Mutating an antibody Fv against 4a-hydroxytetrahydrobiopterin dehydratase

The starting design was an antibody Fv whose heavy chain lay across a largely helical face of 4a-hydroxytetrahydrobiopterin dehydratase from Polynucleobacter, with its light chain beside the enzyme's N-terminus. All structures and binding effects described here were predicted by computation, and none was measured.

Target sequence: MRPLSKSNPPNSLNDFIADLPDWQVSADSKVLSREFIFPDFKSAFQFMSLCANLAEELNHHPDWSNSWNRVAVSLTTHSANALTQLDLTMAKTMDQFSKDVLAG

Starting design: VH: QVQLQQSGAELMKPGASVKISCKATGYGKYGHISEWVKQRPGHGLEWIGEINPVIGGINYNEKFKGKATFTADTSSNTAYMQLSSLTSEDSAVYYCARFFLIEDKAVFYWGQGTSVTVSS VL: DIKMTQSPSSMYASLGERVTITCKASQDVDDEVSWFQQKPGKSPKTLIYRASNLDDGVPSRFSGSGSGQDYSLTISSLEYEDMGIYYCLQYDDTPYTFGSGTKLEIK

The predicted pose of the binder on its target:
């Protein structure tokens, strides 16, 4: 089983991890995680609302929690028991949503 | 409903370049990869390559490296393929397709095709 | 490159017949196989994704099966509108590769 095999056109996880510098990869290479920090709860919730729409579009949902201004995110594709392009697409888009929320 | 609209037919001279566009409507911006396919009579379907504009992933079939170049504009939901240094072997129908990245449902939807004819 | 060996290359069948088209991959493709129908002058239309899943709006007489290297498309009862060329595609690893096609004609 390829770690990024299902529905994933890229052949190397390492190439995409370099493009996700704020994300950490688990020891077994199956989970991407990041904590997002915002100025206040309203900003954190706005970020989560954008991510909820993304999750519904991909039918792919994060394992995440929110405490005040912090959102802790873990991404994996449970059906593949691995990271897939769904996780990479979600991670990259969440980074952009965070940037958009902090800019505005 | 998902619809893919490609640019119109092109009649080209040898040595020229052509750029084909593929605009998608009726779906979101994030869960898709743009695929490009060549069809000639007697040669079946050939995958040219793909671009995921969200993660910046581009994969070319080795046979088309140097021939095809992919770009995309996420704001207009439009993908592009440029074919360079055209020869008669490039005369074909070119399809774009969108590979929908939806967990448990990864499907291809096809554009109407763009005919490229390279005169001899 | 992964080869998709599709058979038969062409066939004639009667209305109401059960039709089976096969593709054999040169290696395990983890069910990442799709089936398409192409009618004359038209673009391909997706029938099956991930080996066995019927795309929305595709008639229930179409089904896909298989695993590993061996995959099949079945039409349980052939209808006149089913004439065309059928292709399999593996999308497990790049370059993605198509079968050579099966031309289905009705007697």
């Amino acid at each position: 089983m390829r770690p990024l095999s299902k529905s994933n056109p890229p052949n190397s996880l390492n190439d995409f991890i370099a493009d996700l510098p704020d994300w950490q990869v688990s020891a077994d290479s199956k989970v991407l995680s990041r904590e997002f920090i915002f100025p206040d709860f309203k900003s954190a919730f706005q970020f989560m609302s954008l991510c909820a729409n993304l999750a519904e579009e991909l039918n792919h949902h994060p394992d995440w929690s929110n405490s005040w201004n912090r959102v802790a995110v873990s991404l994996t594709t449970h059906s593949a028991n691995a990271l897939t392009q769904l996780d990479l697409t979600m991670a990259k888009t969440m980074d952009q949503f965070s940037k958009d929320v902090l800019a505005g | 409903q998902v619809q893919l609209q490609q640019s119109g037919a092109e009649l080209m001279k040898p040595g020229a370049s052509v750029k084909i566009s593929c605009k998608a409507t009726g779906y979101g911006k994030y869960g898709h990869i743009s695929e490009w396919v060549k069809q000639r009579p007697g040669h079946g379907l050939e995958w040219i390559g793909e671009i995921n504009p969200v993660i910046g992933g581009i994969n070319y079939n080795e046979k088309f490296k140097g021939k095809a170049t992919f770009t995309a504009d996420t704001s207009s939901n439009t993908a592009y393929m440029q074919l360079s240094s055209l020869t008669s072997e490039d005369s074909a129908v070119y399809y774009c397709a969108r590979f929908f990245l939806i967990e448990d449902k990864a499907v291809f939807y096809w554009g109407q095709g763009t005919s490229v004819t390279v005169s001899s | 490159d992964i080869k998709m060996t599709q058979s038969p290359s062409s066939m004639y069948a009667s209305l109401g017949e059960r039709v089976t088209i096969t593709c054999k991959a040169s290696q395990d493709v983890d069910d990442e196989v799709s089936w398409f129908q192409q009618k004359p002058g038209k673009s391909p239309k997706t029938l099956i994704y991930r080996a066995s899943n019927l795309d929305d709006g595709v008639p229930s007489r179409f089904s896909g099966s298989g695993s590993g290297q061996d995959y099949s498309l079945t039409i349980s009862s052939l209808e006149y509108e089913d004439m065309g060329i059928y292709y399999c595609l593996q999308y497990d690893d790049t370059p993605y590769t198509f079968g050579s096609g099966t031309k289905l004609e009705i007697k």

Numbering runs sequentially along each chain. The prefixes H: and L: mark the antibody's heavy and light chains, and residues without a prefix belong to the target.

In CDR-H1, H:Tyr30 lay against Leu54, Glu57, Thr93 and Phe97, and its backbone and that of H:Lys29 hydrogen-bonded to Glu57. In CDR-H2, H:Val54 rested on Thr89 and Lys92, and H:Ile55 on Phe16, Gln85 and Leu88. CDR-H3 placed H:Leu101 against Gln85 and extended H:Glu103 toward His60 and Ser79, while L:Asp92 and L:Asp93 of CDR-L3 met Arg2. Each design was compared with the template, the best design up to that point, which was initially this Fv.

The first design, L:Asp93Asn, was predicted to be neutral. The aspartate had formed a salt bridge with Arg2, whereas the uncharged asparagine found no lasting partner. A hydrogen bond appeared elsewhere, between H:Asn59 and Asn11, so the salt bridge was either worth little or compensated for. The template was kept.

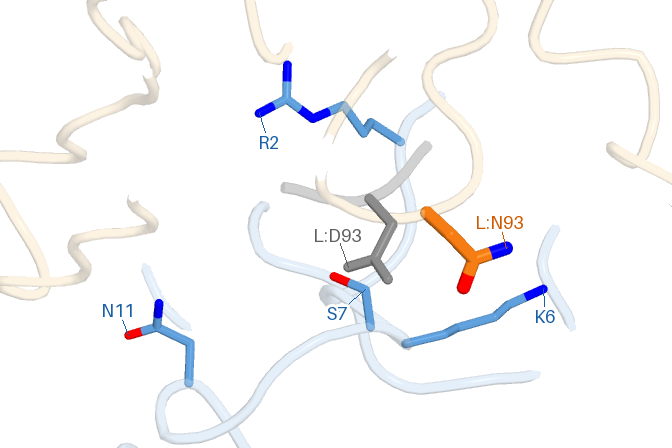
L:Asp93Asn near Arg2, Lys6 and Ser7, with the old side chain in gray, the new one in orange and target residues in blue. Each close-up shows one of several predicted models, with close polar atoms joined by dashes; a bond that most other predictions lack is treated as absent in the text.

H:Tyr30Ile was predicted to weaken binding severely. The tyrosine had spread its ring over Leu54, Glu57, Thr93 and Phe97, and with isoleucine the Fv could no longer be placed reliably on the target. A shorter, beta-branched side chain probably cannot cover that broad, mostly hydrophobic surface, and may also disturb the backbone that binds Glu57.

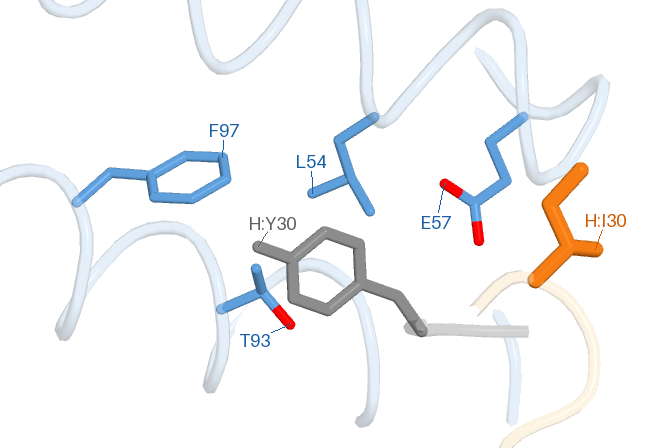
H:Tyr30Ile laid onto the template's pose, with Leu54, Glu57, Thr93 and Phe97.

With H:Asn59Tyr in CDR-H2, predicted binding was essentially unchanged. The asparagine had only grazed Pro9 and Pro10, and the tyrosine did no more at Asn8. H:Ile55 gained contact with Thr89, and Arg2 picked up a salt bridge from H:Glu50 and a hydrogen bond from L:Tyr96, but these brought no net advantage.

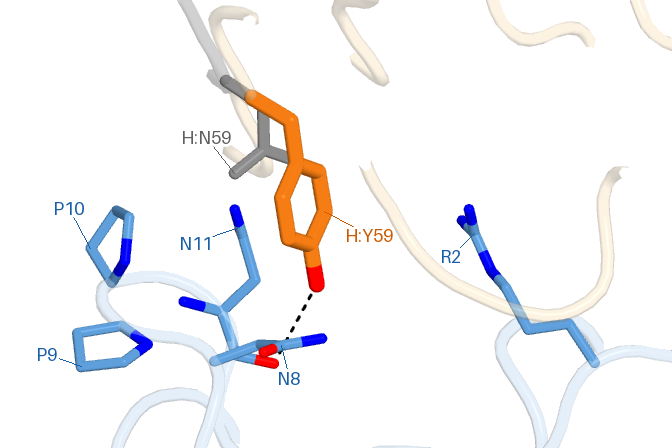
H:Asn59Tyr beside Asn8, Pro9 and Pro10.

L:Asp92Tyr came out level with the template in the prediction. A backbone hydrogen bond to Arg2 gave way to packing of the tyrosine against Lys6. An aromatic ring can lie comfortably along the aliphatic part of a lysine, but here the exchange seems to have been an even one.

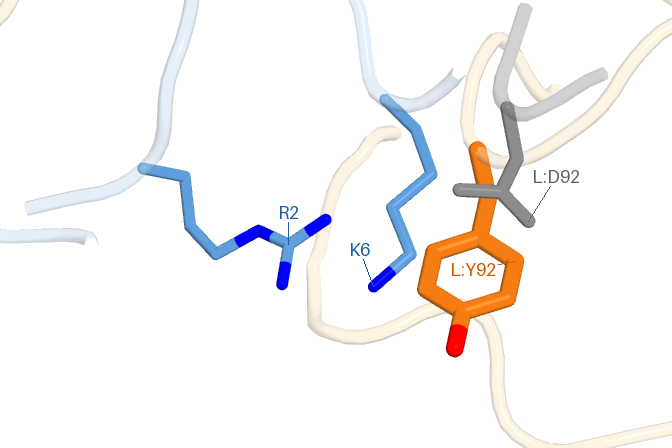
L:Asp92Tyr with Arg2 and Lys6.

Further along CDR-L3, L:Tyr96Ser was predicted to be neutral. The template's tyrosine had no persistent contact with the target. The serine hydrogen-bonded to Arg2, which also formed salt bridges with H:Glu35 and H:Glu50, perhaps because the smaller side chain left it room. H:Tyr30 meanwhile lost its packing against Glu57, and the added polar contacts did not yield an overall gain.

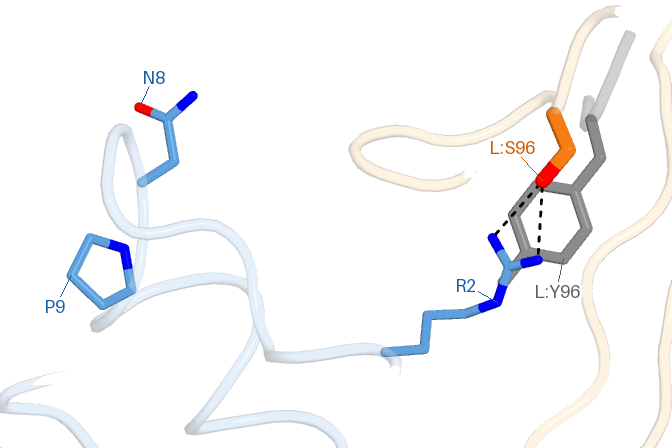
L:Tyr96Ser with Arg2, Asn8 and Pro9.

L:Glu32His, in CDR-L1, made no appreciable difference to predicted binding. The glutamate had been at the fringe of Lys6, and the histidine merely brushed Met1 and Pro3. H:Glu50 and L:Tyr96 engaged Arg2, and L:Asp93 settled against Lys6. Contacts with the target's N-terminal segment seemed to rearrange readily and with little consequence.

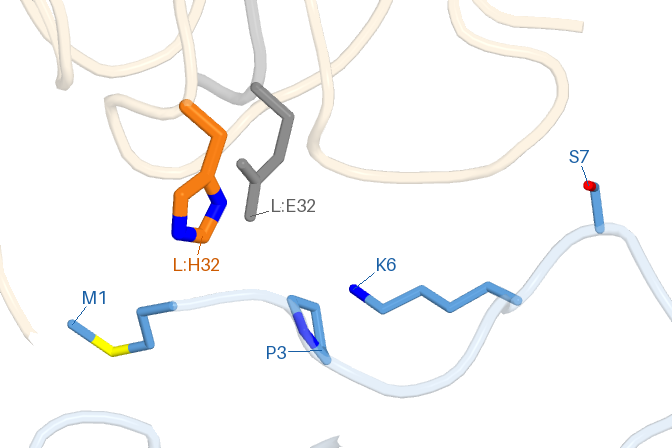
L:Glu32His near Met1, Pro3 and Lys6.

H:Glu103Tyr came out far behind in the prediction. The glutamate had hydrogen-bonded to His60 and Ser79 and lain against His60 and Leu86, while its backbone bonded to Asn59 and to the backbone of Leu58. The tyrosine design gave no trustworthy model of the complex. A bulky ring with a hydroxyl is presumably a poor substitute for a carboxylate that accepts hydrogen bonds from both histidine and serine.

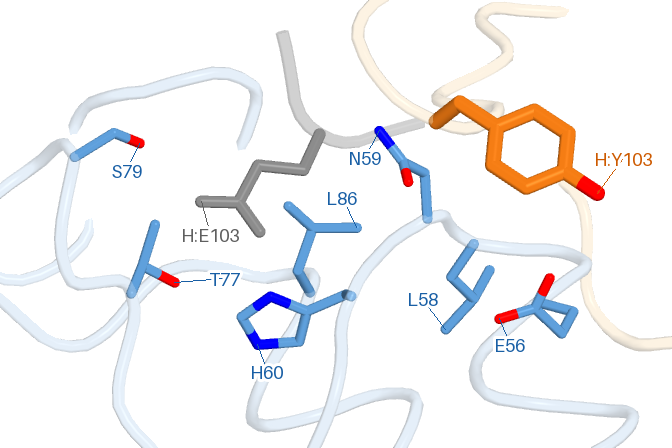
H:Glu103Tyr superimposed on the template's pose, with Leu58, Asn59, His60, Ser79 and Leu86.

H:Glu103Ile, at the same position, was a much poorer predicted binder than the template, and its placement too was uncertain. Isoleucine might suit Leu86, but its side chain cannot hydrogen-bond to His60 or Ser79. Since an aromatic and a smaller aliphatic residue both fared badly, the likely requirement is the glutamate's polar end, presented at the proper reach.

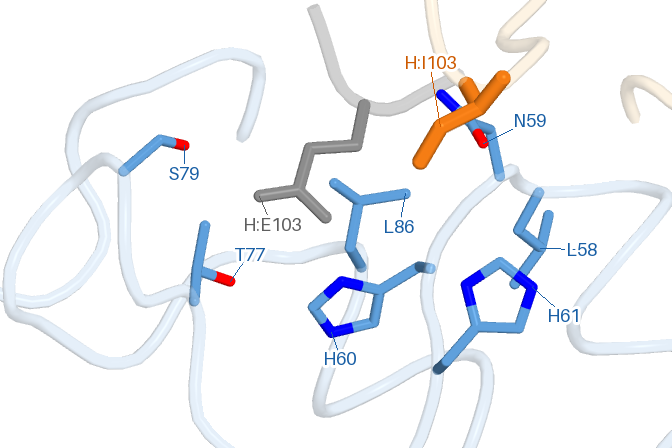
H:Glu103Ile laid onto the template's pose, with Leu58, His60, Ser79 and Leu86.

H:Ile33Gln was predicted to be strongly deleterious. The isoleucine had made only marginal contact with Ser7 and Gln85, yet the glutamine design had no well-defined binding mode. The target contacts do not explain this. One possibility is that the isoleucine supports the antibody's own loops in a way that a flexible, polar side chain cannot.

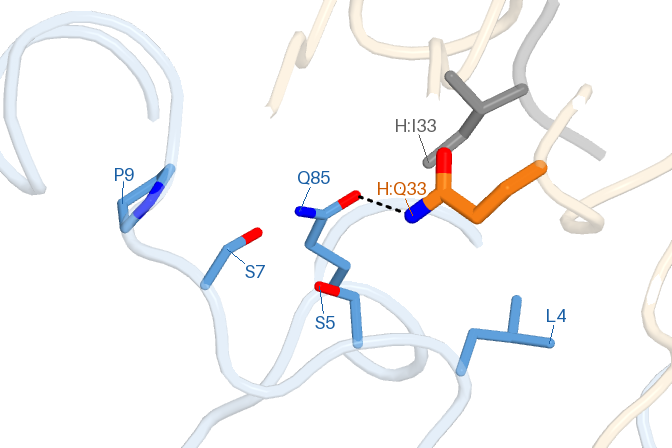
H:Ile33Gln near Ser7 and Gln85.

H:Gly57Leu was predicted to strengthen binding. The glycine had scarcely reached Phe16, whereas the leucine lay against both Phe16 and Gln85, extending the patch already covered by H:Ile55. L:Asp93 gained a hydrogen bond to Ser7, and H:Glu50 and L:Tyr96 engaged Arg2. Those Arg2 contacts had also appeared in neutral designs, so burial of hydrophobic surface at Phe16 is the more plausible cause. This design became the template.

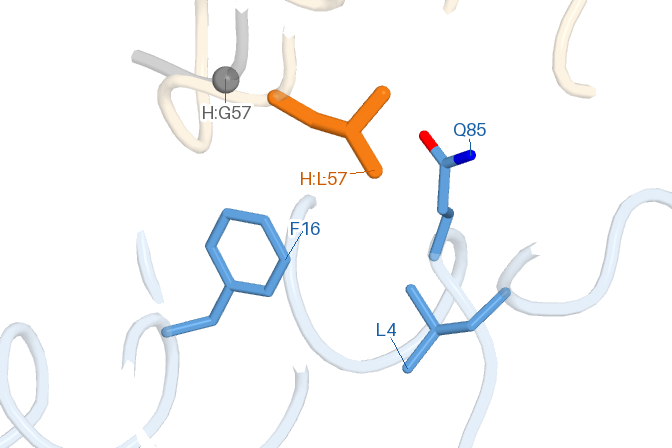
H:Gly57Leu with Leu4, Phe16 and Gln85.

On that background, H:Asn52His was neither a better nor a poorer predicted binder. The asparagine had hydrogen-bonded to Gln85 and Thr89, while the histidine kept only the bond to Thr89 and also leaned on that residue. H:Leu57 lost contact with Gln85, and the backbone of H:Gly31 gained a hydrogen bond to Glu57. The changes apparently balanced, and the asparagine stayed.

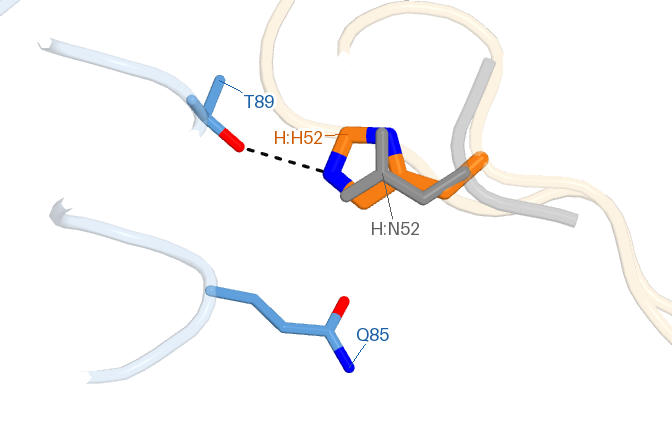
H:Asn52His with Gln85 and Thr89.

H:Gly28Ser, in CDR-H1, left predicted binding about where it was. The glycine had been just within reach of Glu57, and the serine made close contact and a hydrogen bond with it. However, the Fv moved on the target, losing the H:Glu50 salt bridge to Arg2 and the L:Asp93 hydrogen bond to Ser7. The local gain may have been offset by that movement, and the mutation was not kept.

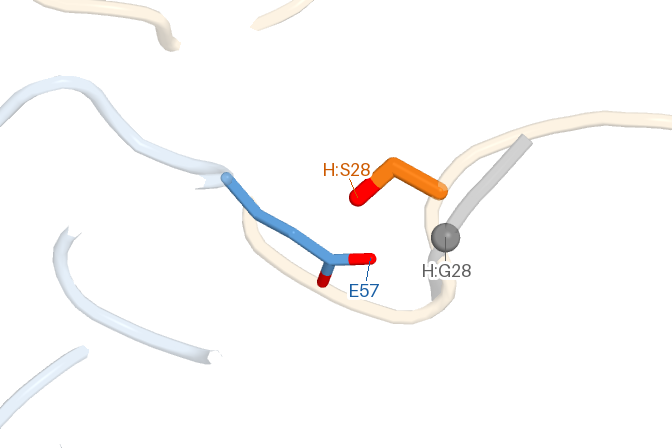
H:Gly28Ser beside Glu57.

The conservative mutation L:Asp93Glu was predicted to be neutral. In this template the aspartate hydrogen-bonded to Ser5 and Ser7, and the longer glutamate kept only a glancing contact with Ser7. As with the earlier asparagine, giving up this position's polar contacts had no evident cost.

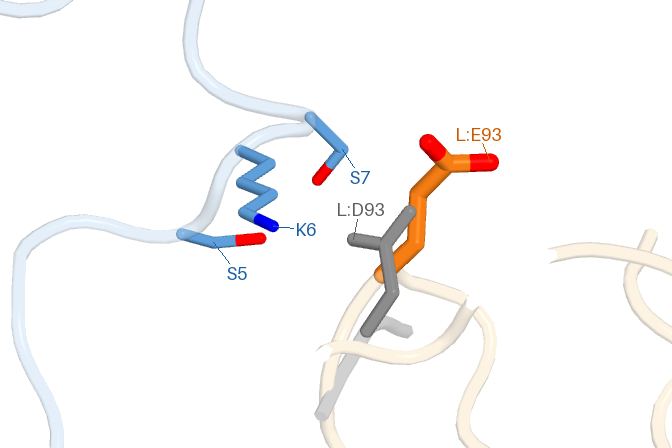
L:Asp93Glu with Ser5, Lys6 and Ser7.

H:Gly28Glu was predicted to weaken binding. Where glycine had no side chain, the glutamate brought a carboxylate close to that of Glu57. The backbone hydrogen bond from H:Tyr30 to Glu57 was lost, as were the bonds from L:Asp93 to Ser7 and L:Tyr96 to Arg2, although H:Asp104 gained one to Asn59. Because uncharged serine had been tolerated here, charge repulsion is the likeliest explanation.

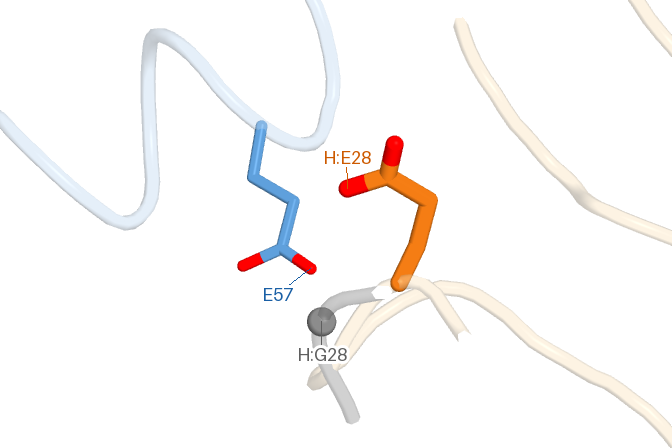
H:Gly28Glu beside Glu57.

H:Leu57Arg fell far behind the template in the prediction. The leucine had covered Phe16 and Gln85, and with arginine no dependable pose was found. Even glycine had supported a defined complex, so lost packing alone seems insufficient as a reason. More probably, the long, charged side chain could not be accommodated in this hydrophobic corner.

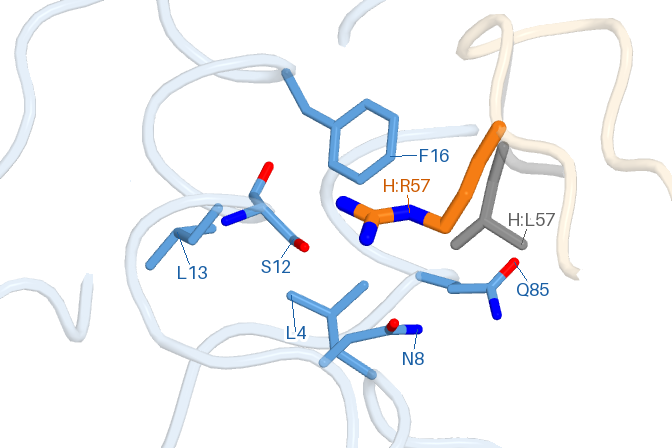
H:Leu57Arg superimposed on the template's pose, with Leu4, Leu13, Phe16 and Gln85.

For L:Asp92Asn, the predicted effect was negligible. The aspartate formed a salt bridge with Lys6 in this template, and the asparagine only skirted that lysine. Together with the earlier tyrosine, this suggested that the position has no real need of a negative charge, perhaps because water competes effectively for such an ion pair.

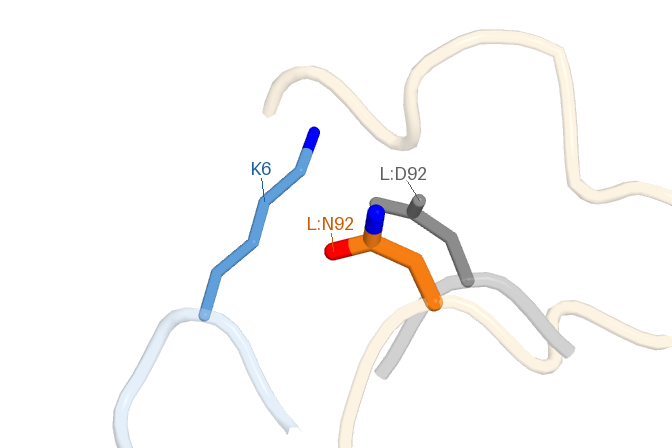
L:Asp92Asn beside Lys6.

H:Ile102Thr, in CDR-H3, was predicted to be beneficial. The isoleucine had hovered near Met1, Glu57, Leu58, Asn59 and Leu86 without engaging any firmly, while the threonine sat snugly against Leu58. H:Asp104 came to rest on Asn59, and L:Asp93 regained its salt bridge with Arg2. In exchange, H:Leu101 left Gln85 and Leu86, and H:Glu103 lost its backbone hydrogen bond to Asn59. The smaller side chain, still beta-branched, may have let the loop seat better, though with so much rearranged the cause is uncertain. This design became the template, retaining H:Leu57.

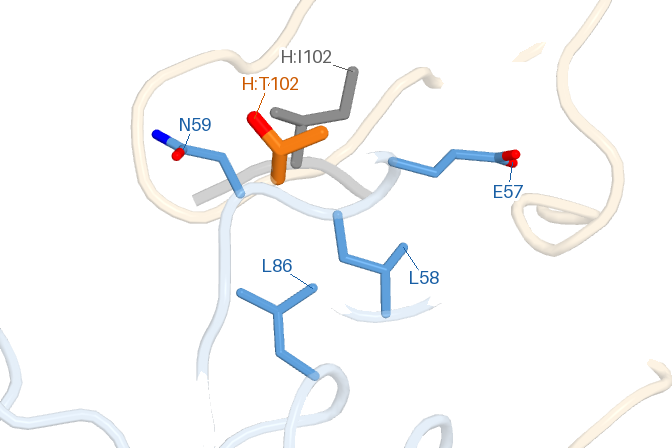
H:Ile102Thr with Glu57, Leu58, Asn59 and Leu86.

H:Gly31Ser came out ahead of that template in the prediction and was carried forward. Glycine and serine made the same backbone hydrogen bond to Glu57, and the new contact lay elsewhere, with H:Phe100 settling against Glu57. The effect therefore looks indirect. Serine has less backbone freedom than glycine and may have steadied CDR-H1 in its bound conformation.

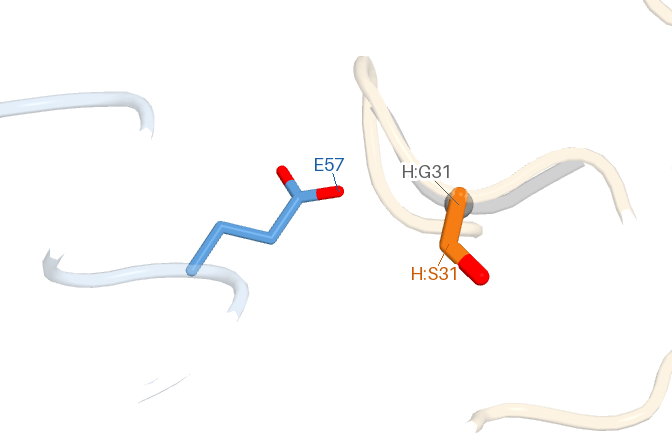
H:Gly31Ser beside Glu57.

The best design overall was thus H:Gly31Ser/H:Gly57Leu/H:Ile102Thr, with the light chain unchanged. It was a far better predicted binder than the starting Fv, and its interface was modelled with confidence.

Final design: VH: QVQLQQSGAELMKPGASVKISCKATGYGKYSHISEWVKQRPGHGLEWIGEINPVIGLINYNEKFKGKATFTADTSSNTAYMQLSSLTSEDSAVYYCARFFLTEDKAVFYWGQGTSVTVSS VL: DIKMTQSPSSMYASLGERVTITCKASQDVDDEVSWFQQKPGKSPKTLIYRASNLDDGVPSRFSGSGSGQDYSLTISSLEYEDMGIYYCLQYDDTPYTFGSGTKLEIK

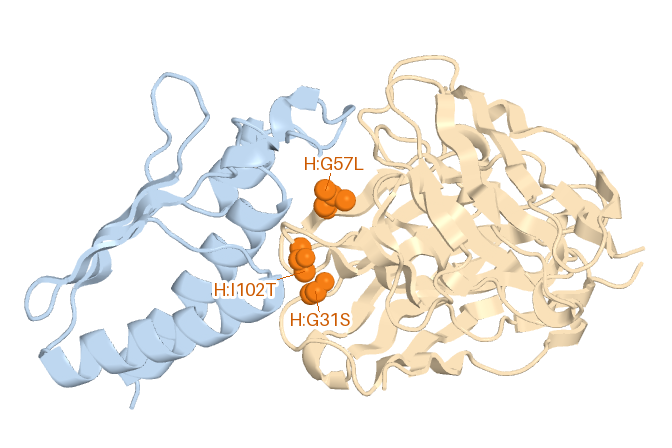
The whole final complex, with the target in pale blue, the Fv in pale orange and the side chains that differ from the start as orange spheres.

The predictions favor a binder that holds this target mainly through the heavy chain. They call for an aromatic residue like H:Tyr30 over Leu54, Thr93 and Phe97, with the backbone of H:Lys29, H:Tyr30 and H:Ser31 hydrogen-bonding to Glu57 and H:Phe100 lying against it. They favor a carboxylate at H:Glu103 for His60 and Ser79, with the compact H:Thr102 next to it on Leu58. On the surface formed by Phe16, Gln85, Leu88 and Thr89, they favor the aliphatic side chains of H:Val54, H:Ile55 and H:Leu57. H:Ile33 is also worth preserving, despite its slight contact with the target.

The changes to avoid, by these predictions, are a negative charge beside Glu57, an arginine at the position facing Phe16, a polar replacement such as glutamine for H:Ile33, and loss of the H:Tyr30 ring or the H:Glu103 carboxylate. The light-chain positions tested near the target's N-terminus accepted varied side chains, and adding or removing polar contacts there did little on its own. Predicted binding gained more from small adjustments to the fit of the heavy-chain loops against the target's helices.